# Substitutions in a nanobody designed against a DUF192 domain-containing protein

The target is a DUF192 domain-containing protein from a Planctomycetota bacterium.

Target sequence: MTRRGLFILTLLLPFFHSGCNEPAPRREHDTRLRLKVGGRVLKTTVAYTDAARKMGLMHREALEEDEGMLFIFPVERKLSFWMRNTRVPLSIAFIDDLGKVMQIEDMRPFDETSVPSRFTVRYALEVEKGWYRKAGLKVGDSLPEFTRKVDPYKKLVK

Starting nanobody (numbered sequentially, not by an antibody scheme): QVQLQESGGGLVAAGGSLRLSCAASGNLSIFNVIGWYRQAPGKERELVASITSGGSTNYADSVKGRFTISRDNAKNTVYLAMASLKPEDTAVYYCAAIEGKFYYEGRHTESDFDYWGQGTQVTVSS

Structure prediction before any mutation:
């Protein structure tokens, strides 16, 4: 109890150091969403703003264990992704509006070759390369409770 | 900070040709999509042409067969070659670009673009 209170108060204290040109708090690294993906649970950051989607996982040095990013788009469209400025080897799942996995692709670090979705999709889910295999996720699977868990963020999409 | 700068606009007779250039202050390869928009007086801004990092192109129906978008990575420049110009092509032409992890395939909307040039005037006299 005291450790949580001190942690919250520390986060709220306005300690502005002379060297703090760096950061305001960034919501893109908030992994509050927990998604069941195959047989594993993914700690998921949700990119639901244009800026967050465009940043993606660029400039990340590493992902935490079982970390991923869910991209939520305003409408279903065909998408293309690439690995510019992306050091972490990734896999991407393209997901339709109903939570069905339509396509899974591996992506090499810094590879600027475009990776297109073959179908119109509402979501993209990026994880570390190899994670989907460990989770047992296959094309055609539907993610459990996906619509219910995603709906609060879907209402915020810009 | 990335900046886009158009050049090559001017006055040209109907039936003539013109080539617009869009130079980027950084490496052109950072952009997933580069496009040309135009806005005629009293009209909404419209997409004229776009080119993706993979080389796919898209054109407005009104310019198909007359305009060609291309990129030259060595010169860090995107071009809009405009042929068989008509008075209705008179507009301010804007270069625009999308940076980031993804882009939408096919036709892009104005809100998809992150960076905009200042515009260059093209005037086609009858």
């Amino acid at each position: 109890m005291t450790r949580r209170g001190l942690f919250i108060l520390t986060l709220l204290l306005p300690f502005f150091h002379s060297g703090c040109n760096e950061p305001a708090p960034r919501r893109e690294h908030d992994t509050r969403l927990r998604l069941k993906v195959g047989g594993r649970v993914l700690k998921t950051t949700v990119a639901y703003t244009d800026a967050a989607r465009k940043m993606g996982l660029m400039h990340r040095e590493a992902l935490e264990e079982d970390e991923g990013m869910l991209f939520i788009f305003p409408v279903e469209r065909k998408l293309s992704f690439w690995m510019r400025n992306t050091r972490v080897p990734l896999s991407i799942a393209f997901i339709d509006d109903l939570g069905k996995v339509m396509q899974i692709e591996d992506m090499r670090p810094f590879d600027e070759t475009s990776v297109p979705s073959r179908f119109t999709v509402r979501y993209a889910l990026e994880v570390e390369k190899g994670w989907y295999r460990k989770a047992g996720l296959k094309v055609g699977d539907s993610l459990p409770e996906f619509t219910r868990k995603v709906d609060p963020y879907k209402k915020l999409v810009k | 900070q990335v900046q886009l700068q158009e050049s090559g606009g001017g006055l040209v007779a109907a039936g003539g040709s013109l080539r617009l250039s869009c130079a980027a202050s950084g490496n052109l390869s950072i952009f997933n999509v580069i496009g040309w928009y135009r806005q005629a007086p009293g009209k909404e801004r419209e997409l004229v042409a776009s080119i993706t990092s993979g080389g796919s192109t898209n054109y407005a129906d009104s310019v198909k067969g007359r305009f060609t978008i291309s990129r030259d990575n060595a010169k860090n420049t995107v071009y809009l070659a405009m042929a068989s110009l008509k008075p209705e092509d008179t507009a301010v032409y804007y270069c625009a670009a999308i940076e980031g992890k993804f882009y939408y395939e096919g036709r892009h909307t104005e809100s998809d673009f992150d960076y905009w040039g200042q515009g260059t005037q093209v005037t086609v006299s009858s």

All structures and effects on binding are computational predictions, not measurements.

## 1. Ser29Tyr and Tyr104Leu

In the starting binder, Ser29 of CDR1 hydrogen-bonds to target Arg84, and Tyr104 of CDR3 lies against target Phe73, Arg77 and Leu79. The two substitutions are predicted to impair binding severely, so the starting design remains the current lead. The variant cannot be placed reliably. Leucine may cover the Tyr104 patch poorly, although the bulkier residue at 29 could also be responsible.

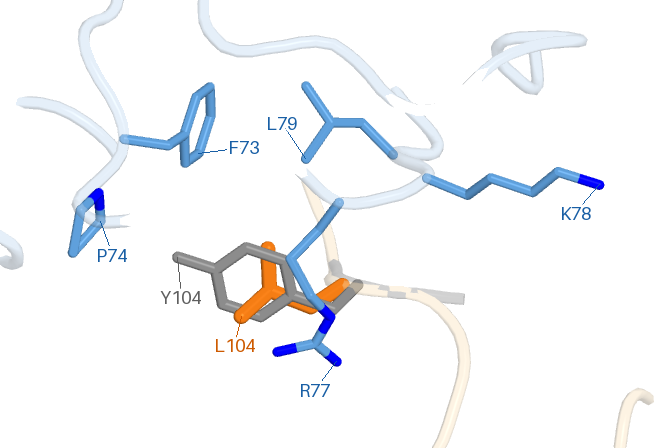
Tyr104Leu (old side chain gray, new orange) beside target Phe73, Pro74, Arg77, Lys78 and Leu79 (blue). Throughout, dashed lines are the polar contacts of just the one model drawn; the description keeps to bonds found in a majority of the models.

## 2. Ser29Arg and Gly100Phe

Binder Ser29 bonds to target Arg84, while Gly100 makes a backbone hydrogen bond to target Trp82. This variant is far less likely to bind, by the model, and is discarded. No dependable pose emerges. Repulsion from Arg84 and crowding by a ring in place of glycine are both plausible causes.

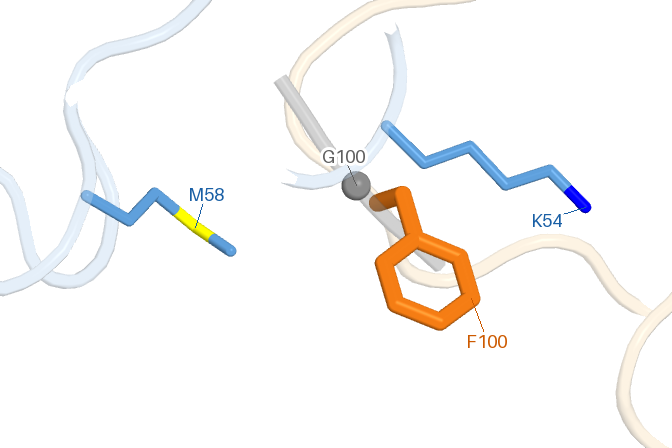
Gly100Phe with target Lys54 and Met58.

## 3. Phe31Arg

Binder Phe31, in CDR1, only grazes target Trp82. The substitution is predicted to be harmless but brings no gain, and is not kept. Arg31 rests against Trp82 and forms a salt bridge with target Glu112. Losses elsewhere, including the hydrogen bond from binder Asn32 to Trp82, may offset these additions.

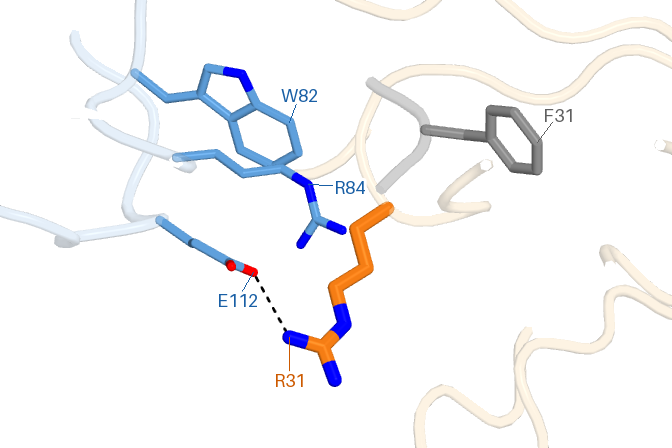
Phe31Arg with target Trp82, Arg84 and Glu112.

## 4. Asn32His and Arg107Glu

Binder Asn32 touches and hydrogen-bonds to target Trp82, and the backbone of binder Arg107 bonds to target Arg77. Predicted binding is essentially unchanged, and the current lead stands. Both new residues preserve these contacts, probably because histidine can hydrogen-bond much as asparagine does and a backbone bond needs no particular side chain.

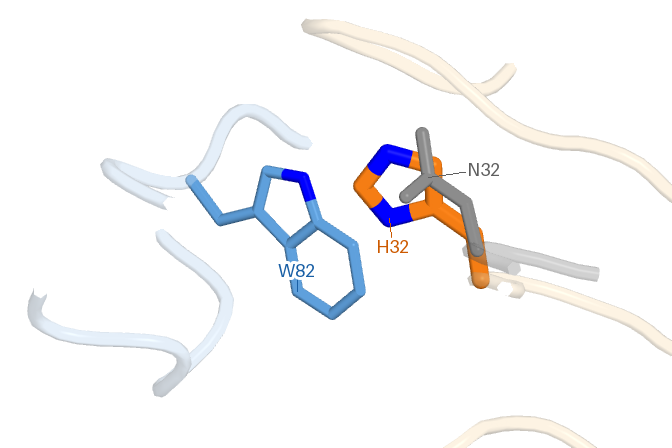
Asn32His with target Trp82.

## 5. Gly54Arg and Glu105Arg

Binder Gly54, in CDR2, has no consistent target contact. Binder Glu105 pairs its backbone with target Lys78, touches Leu79 and hydrogen-bonds to Ser80. The variant is expected to be a much weaker binder and is dropped. Its placement is uncertain. Reversing the charge beside Lys78 may be unfavorable, but the arginine at 54 could contribute too.

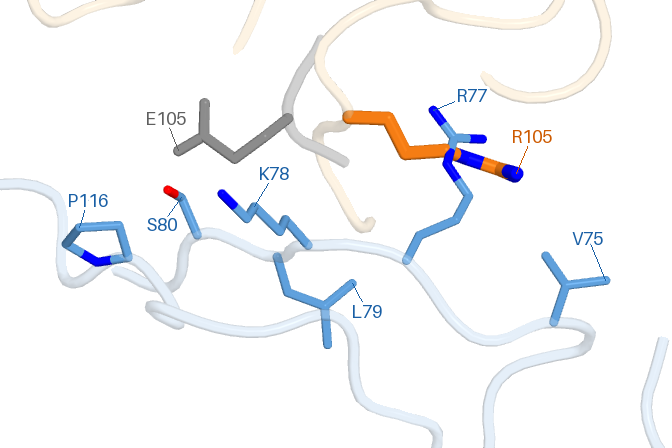
Glu105Arg, superimposed on the earlier design's pose, with target Val75, Arg77, Lys78, Leu79, Ser80 and Pro116.

## 6. Glu105Asp and Asp114Glu

Binder Glu105 runs along target Lys78 to Ser80, and binder Asp114 forms a salt bridge with target Lys54, near Asp50. The pair is predicted to be very harmful and is not retained. The model finds no convincing complex. Since both charges are preserved, side-chain length probably matters at one or both positions.

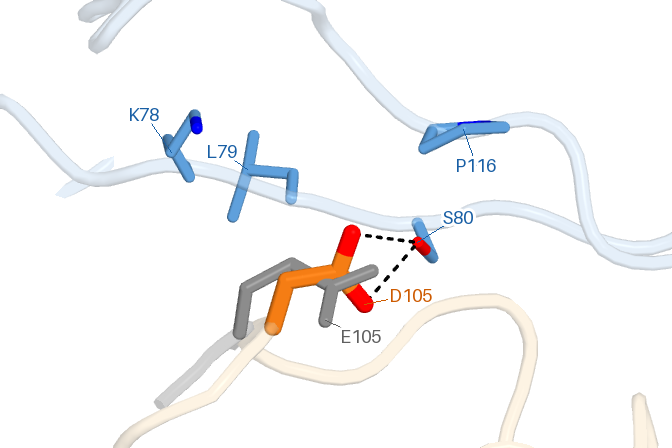
Glu105Asp with target Lys78, Leu79, Ser80 and Pro116.

## 7. Lys101Arg and Phe102Tyr

Binder Lys101 makes backbone hydrogen bonds with target Lys54 and Trp82, contacts Gly56, Met58 and Phe81, and forms a salt bridge with Glu126. Binder Phe102 sits among target Arg53, Lys54, Phe73 and Phe81. The substitutions are predicted to improve binding, and the variant becomes the current lead.

Arg101 retains the backbone bonds and salt bridge, while Tyr102 keeps the ring contacts and adds a hydrogen bond to Arg53. The new hydroxyl may explain the gain, as may arginine's broader charged group; the two are not tested separately.

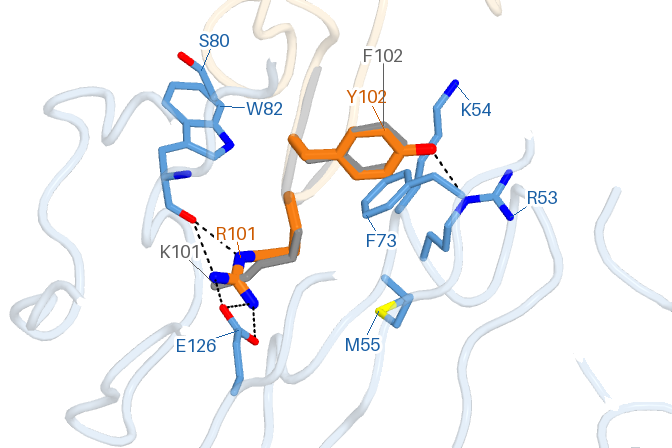
Lys101Arg and Phe102Tyr with target Arg53, Lys54, Met55, Phe73, Ser80, Trp82 and Glu126.

## 8. Arg101Lys and Glu105Arg

Binder Arg101 pairs with target Glu126, and binder Glu105 contacts target Lys78 to Ser80. The variant is less likely to bind than the current lead, by the model, and is set aside. Lys101 keeps the salt bridge. Arg105 holds the backbone pairing and reaches target Pro116 and Ser117, but brings positive charge close to Lys78. That repulsion, the return to lysine, or both may outweigh the extra contacts.

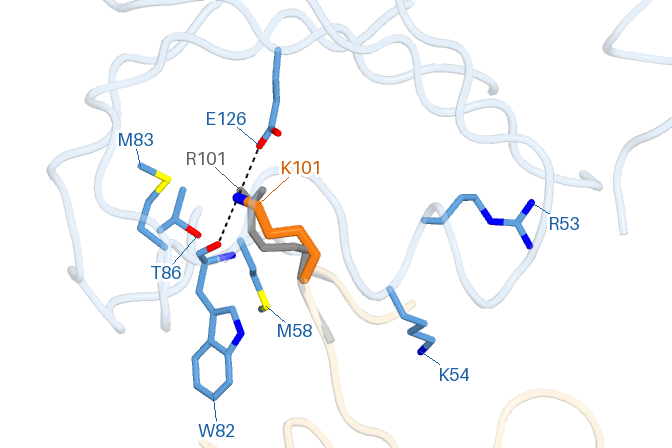
Arg101Lys with target Arg53, Lys54, Met58, Trp82, Met83, Thr86 and Glu126.

## 9. Ser53Asp

Binder Ser53, in CDR2, lies against target Trp82. The substitution is predicted to impair binding, so serine stays. Asp53 touches the same residue, leaving the loss unexplained by contacts. One possibility is the cost of partly shielding a carboxylate from water.

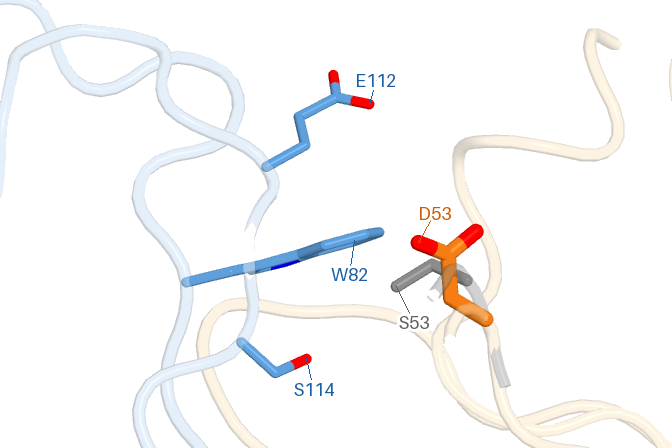
Ser53Asp with target Trp82, Glu112 and Ser114.

## 10. Asn32Ile and Arg101Lys

In the current lead, Asn32 touches target Trp82 and Arg101 bridges to target Glu126. The variant is expected to be a weaker binder and is not carried forward. Both positions keep their contacts, although binder Tyr103 loses a hydrogen bond to target Ser114. Together with variant 8, this suggests a preference for arginine at 101, but neither variant isolates it.

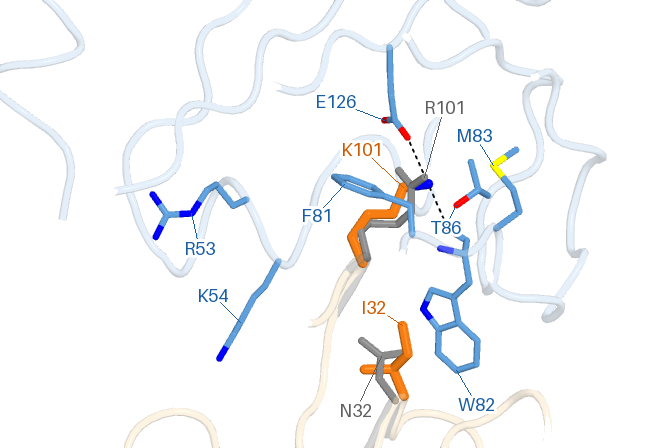
Arg101Lys and Asn32Ile with target Arg53, Lys54, Phe81, Trp82, Met83, Thr86 and Glu126.

## 11. Glu99Gln and Tyr103Gln

Binder Glu99 makes marginal contact with target Lys54. Binder Tyr103 lies over target Ser80, pairs with its backbone and hydrogen-bonds to Ser114. The substitutions are predicted to be strongly harmful and are rejected. Gln99 still brushes Lys54, whereas Gln103 keeps only the backbone pairing. Loss of the aromatic ring is a likely cause, though removing the charge at 99 may also matter.

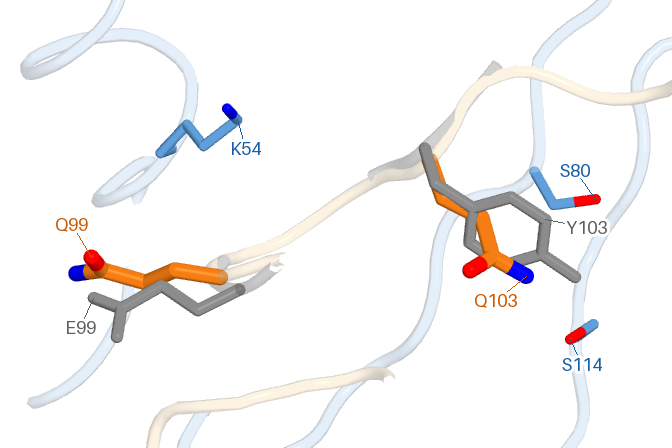
Tyr103Gln and Glu99Gln with target Lys54, Ser80 and Ser114.

## 12. His108Leu and Thr109Tyr

Neither His108 nor Thr109, in the binder's CDR3, makes lasting contact with the target. The variant is more likely to bind, by the model, and replaces the current lead. Tyr109 now lies against target Arg77, which Leu108 just reaches. Aromatic rings associate well with arginine's flat, charged group, so Tyr109 may contribute, but the gain belongs to the pair.

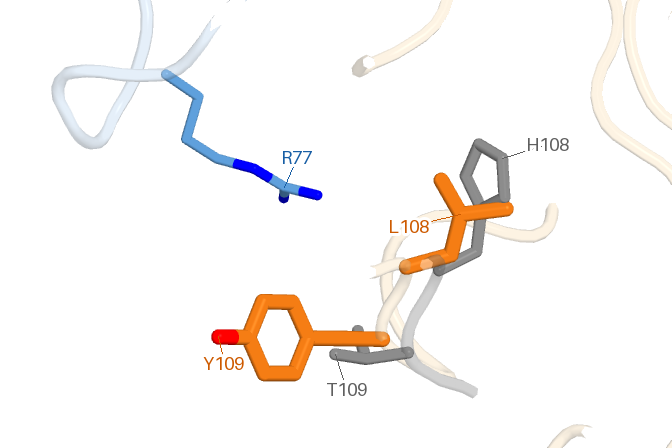
Thr109Tyr and His108Leu with target Arg77.

## 13. Phe31His and Asp114Pro

Binder Phe31 lightly contacts target Trp82, and binder Asp114 pairs with target Lys54. These substitutions are predicted to impair binding and are not adopted. His31 sits more fully against Trp82, but Pro114 loses the salt bridge. That loss, or proline's constraint on the loop, may be responsible, although an effect of His31 cannot be excluded.

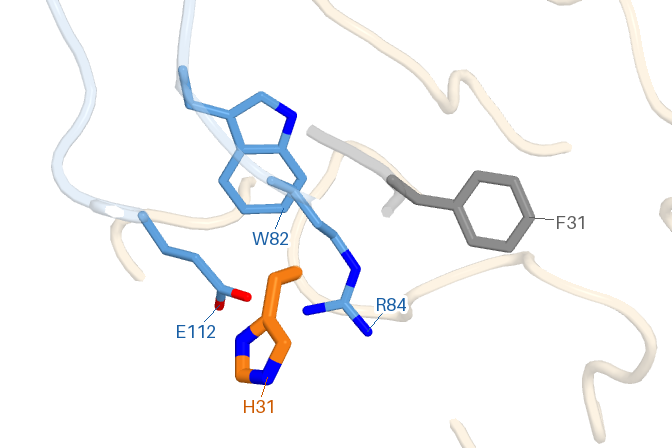
Phe31His, with the old binder superimposed on the new pose, beside target Trp82, Arg84 and Glu112.

## 14. Gly54Gln

Binder Gly54 has no side chain and no persistent partner on the target. The substitution is predicted to be helpful and joins the current lead. Gln54 hydrogen-bonds to the backbone of target Glu112 and Ser114 and to the Ser114 side chain, and touches Thr113. Its neutral amide, both a donor and an acceptor, appears to extend the interface onto this loop.

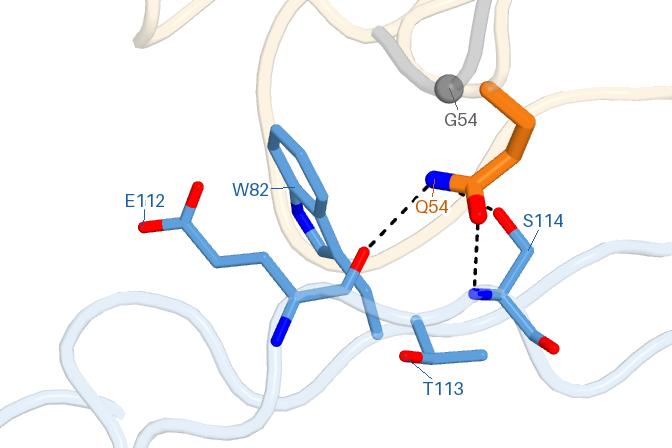
Gly54Gln with target Trp82, Glu112, Thr113 and Ser114.

## 15. Arg101Pro

Binder Arg101 bonds to the backbone of target Lys54 and Trp82, contacts Met58 and Phe81, and pairs with Glu126. The variant is expected to be a far weaker binder, so arginine is retained. Pro101 keeps only a contact with Lys54 and a backbone bond with Trp82. Proline lacks a backbone NH, a charge and a long side chain, which probably explains the loss.

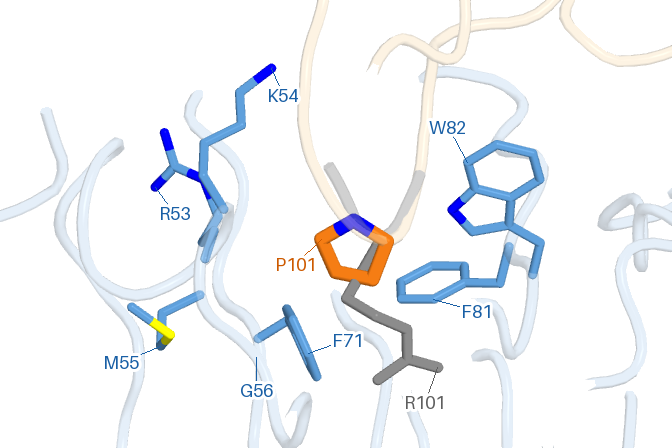
Arg101Pro with target Arg53, Lys54, Met55, Gly56, Phe71, Phe81 and Trp82.

## Final design and target preferences

The best design is variant 14, which carries Gly54Gln, Lys101Arg, Phe102Tyr, His108Leu and Thr109Tyr. It is predicted to bind far better than the starting nanobody, and its interface is modelled with confidence.

Final sequence: QVQLQESGGGLVAAGGSLRLSCAASGNLSIFNVIGWYRQAPGKERELVASITSQGSTNYADSVKGRFTISRDNAKNTVYLAMASLKPEDTAVYYCAAIEGRYYYEGRLYESDFDYWGQGTQVTVSS

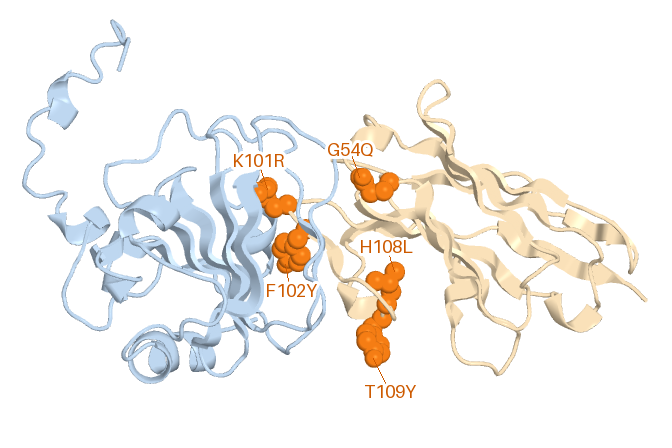
The final complex, with the target pale blue, the binder pale orange and side chains that differ from the start as orange spheres.

The predictions favor an interface carried by binder residues 100 to 105, whose backbone bonds to target Lys54, Lys78, Ser80 and Trp82. The preferred side chains are arginine at 101, reaching target Glu126, tyrosines at 102 to 104, and glutamate at 105 beside target Lys78. At the margins, the model favors glutamine at binder position 54, leucine and tyrosine at 108 and 109 near target Arg77, and aspartate at 114 opposite target Lys54.

The predictions argue directly against proline at binder position 101 and aspartate at 53. Paired substitutions suggest, less certainly, avoiding bulk at 29 and 100, loss of the rings at 103 and 104, a shorter or positive residue at 105, and replacement of Asp114.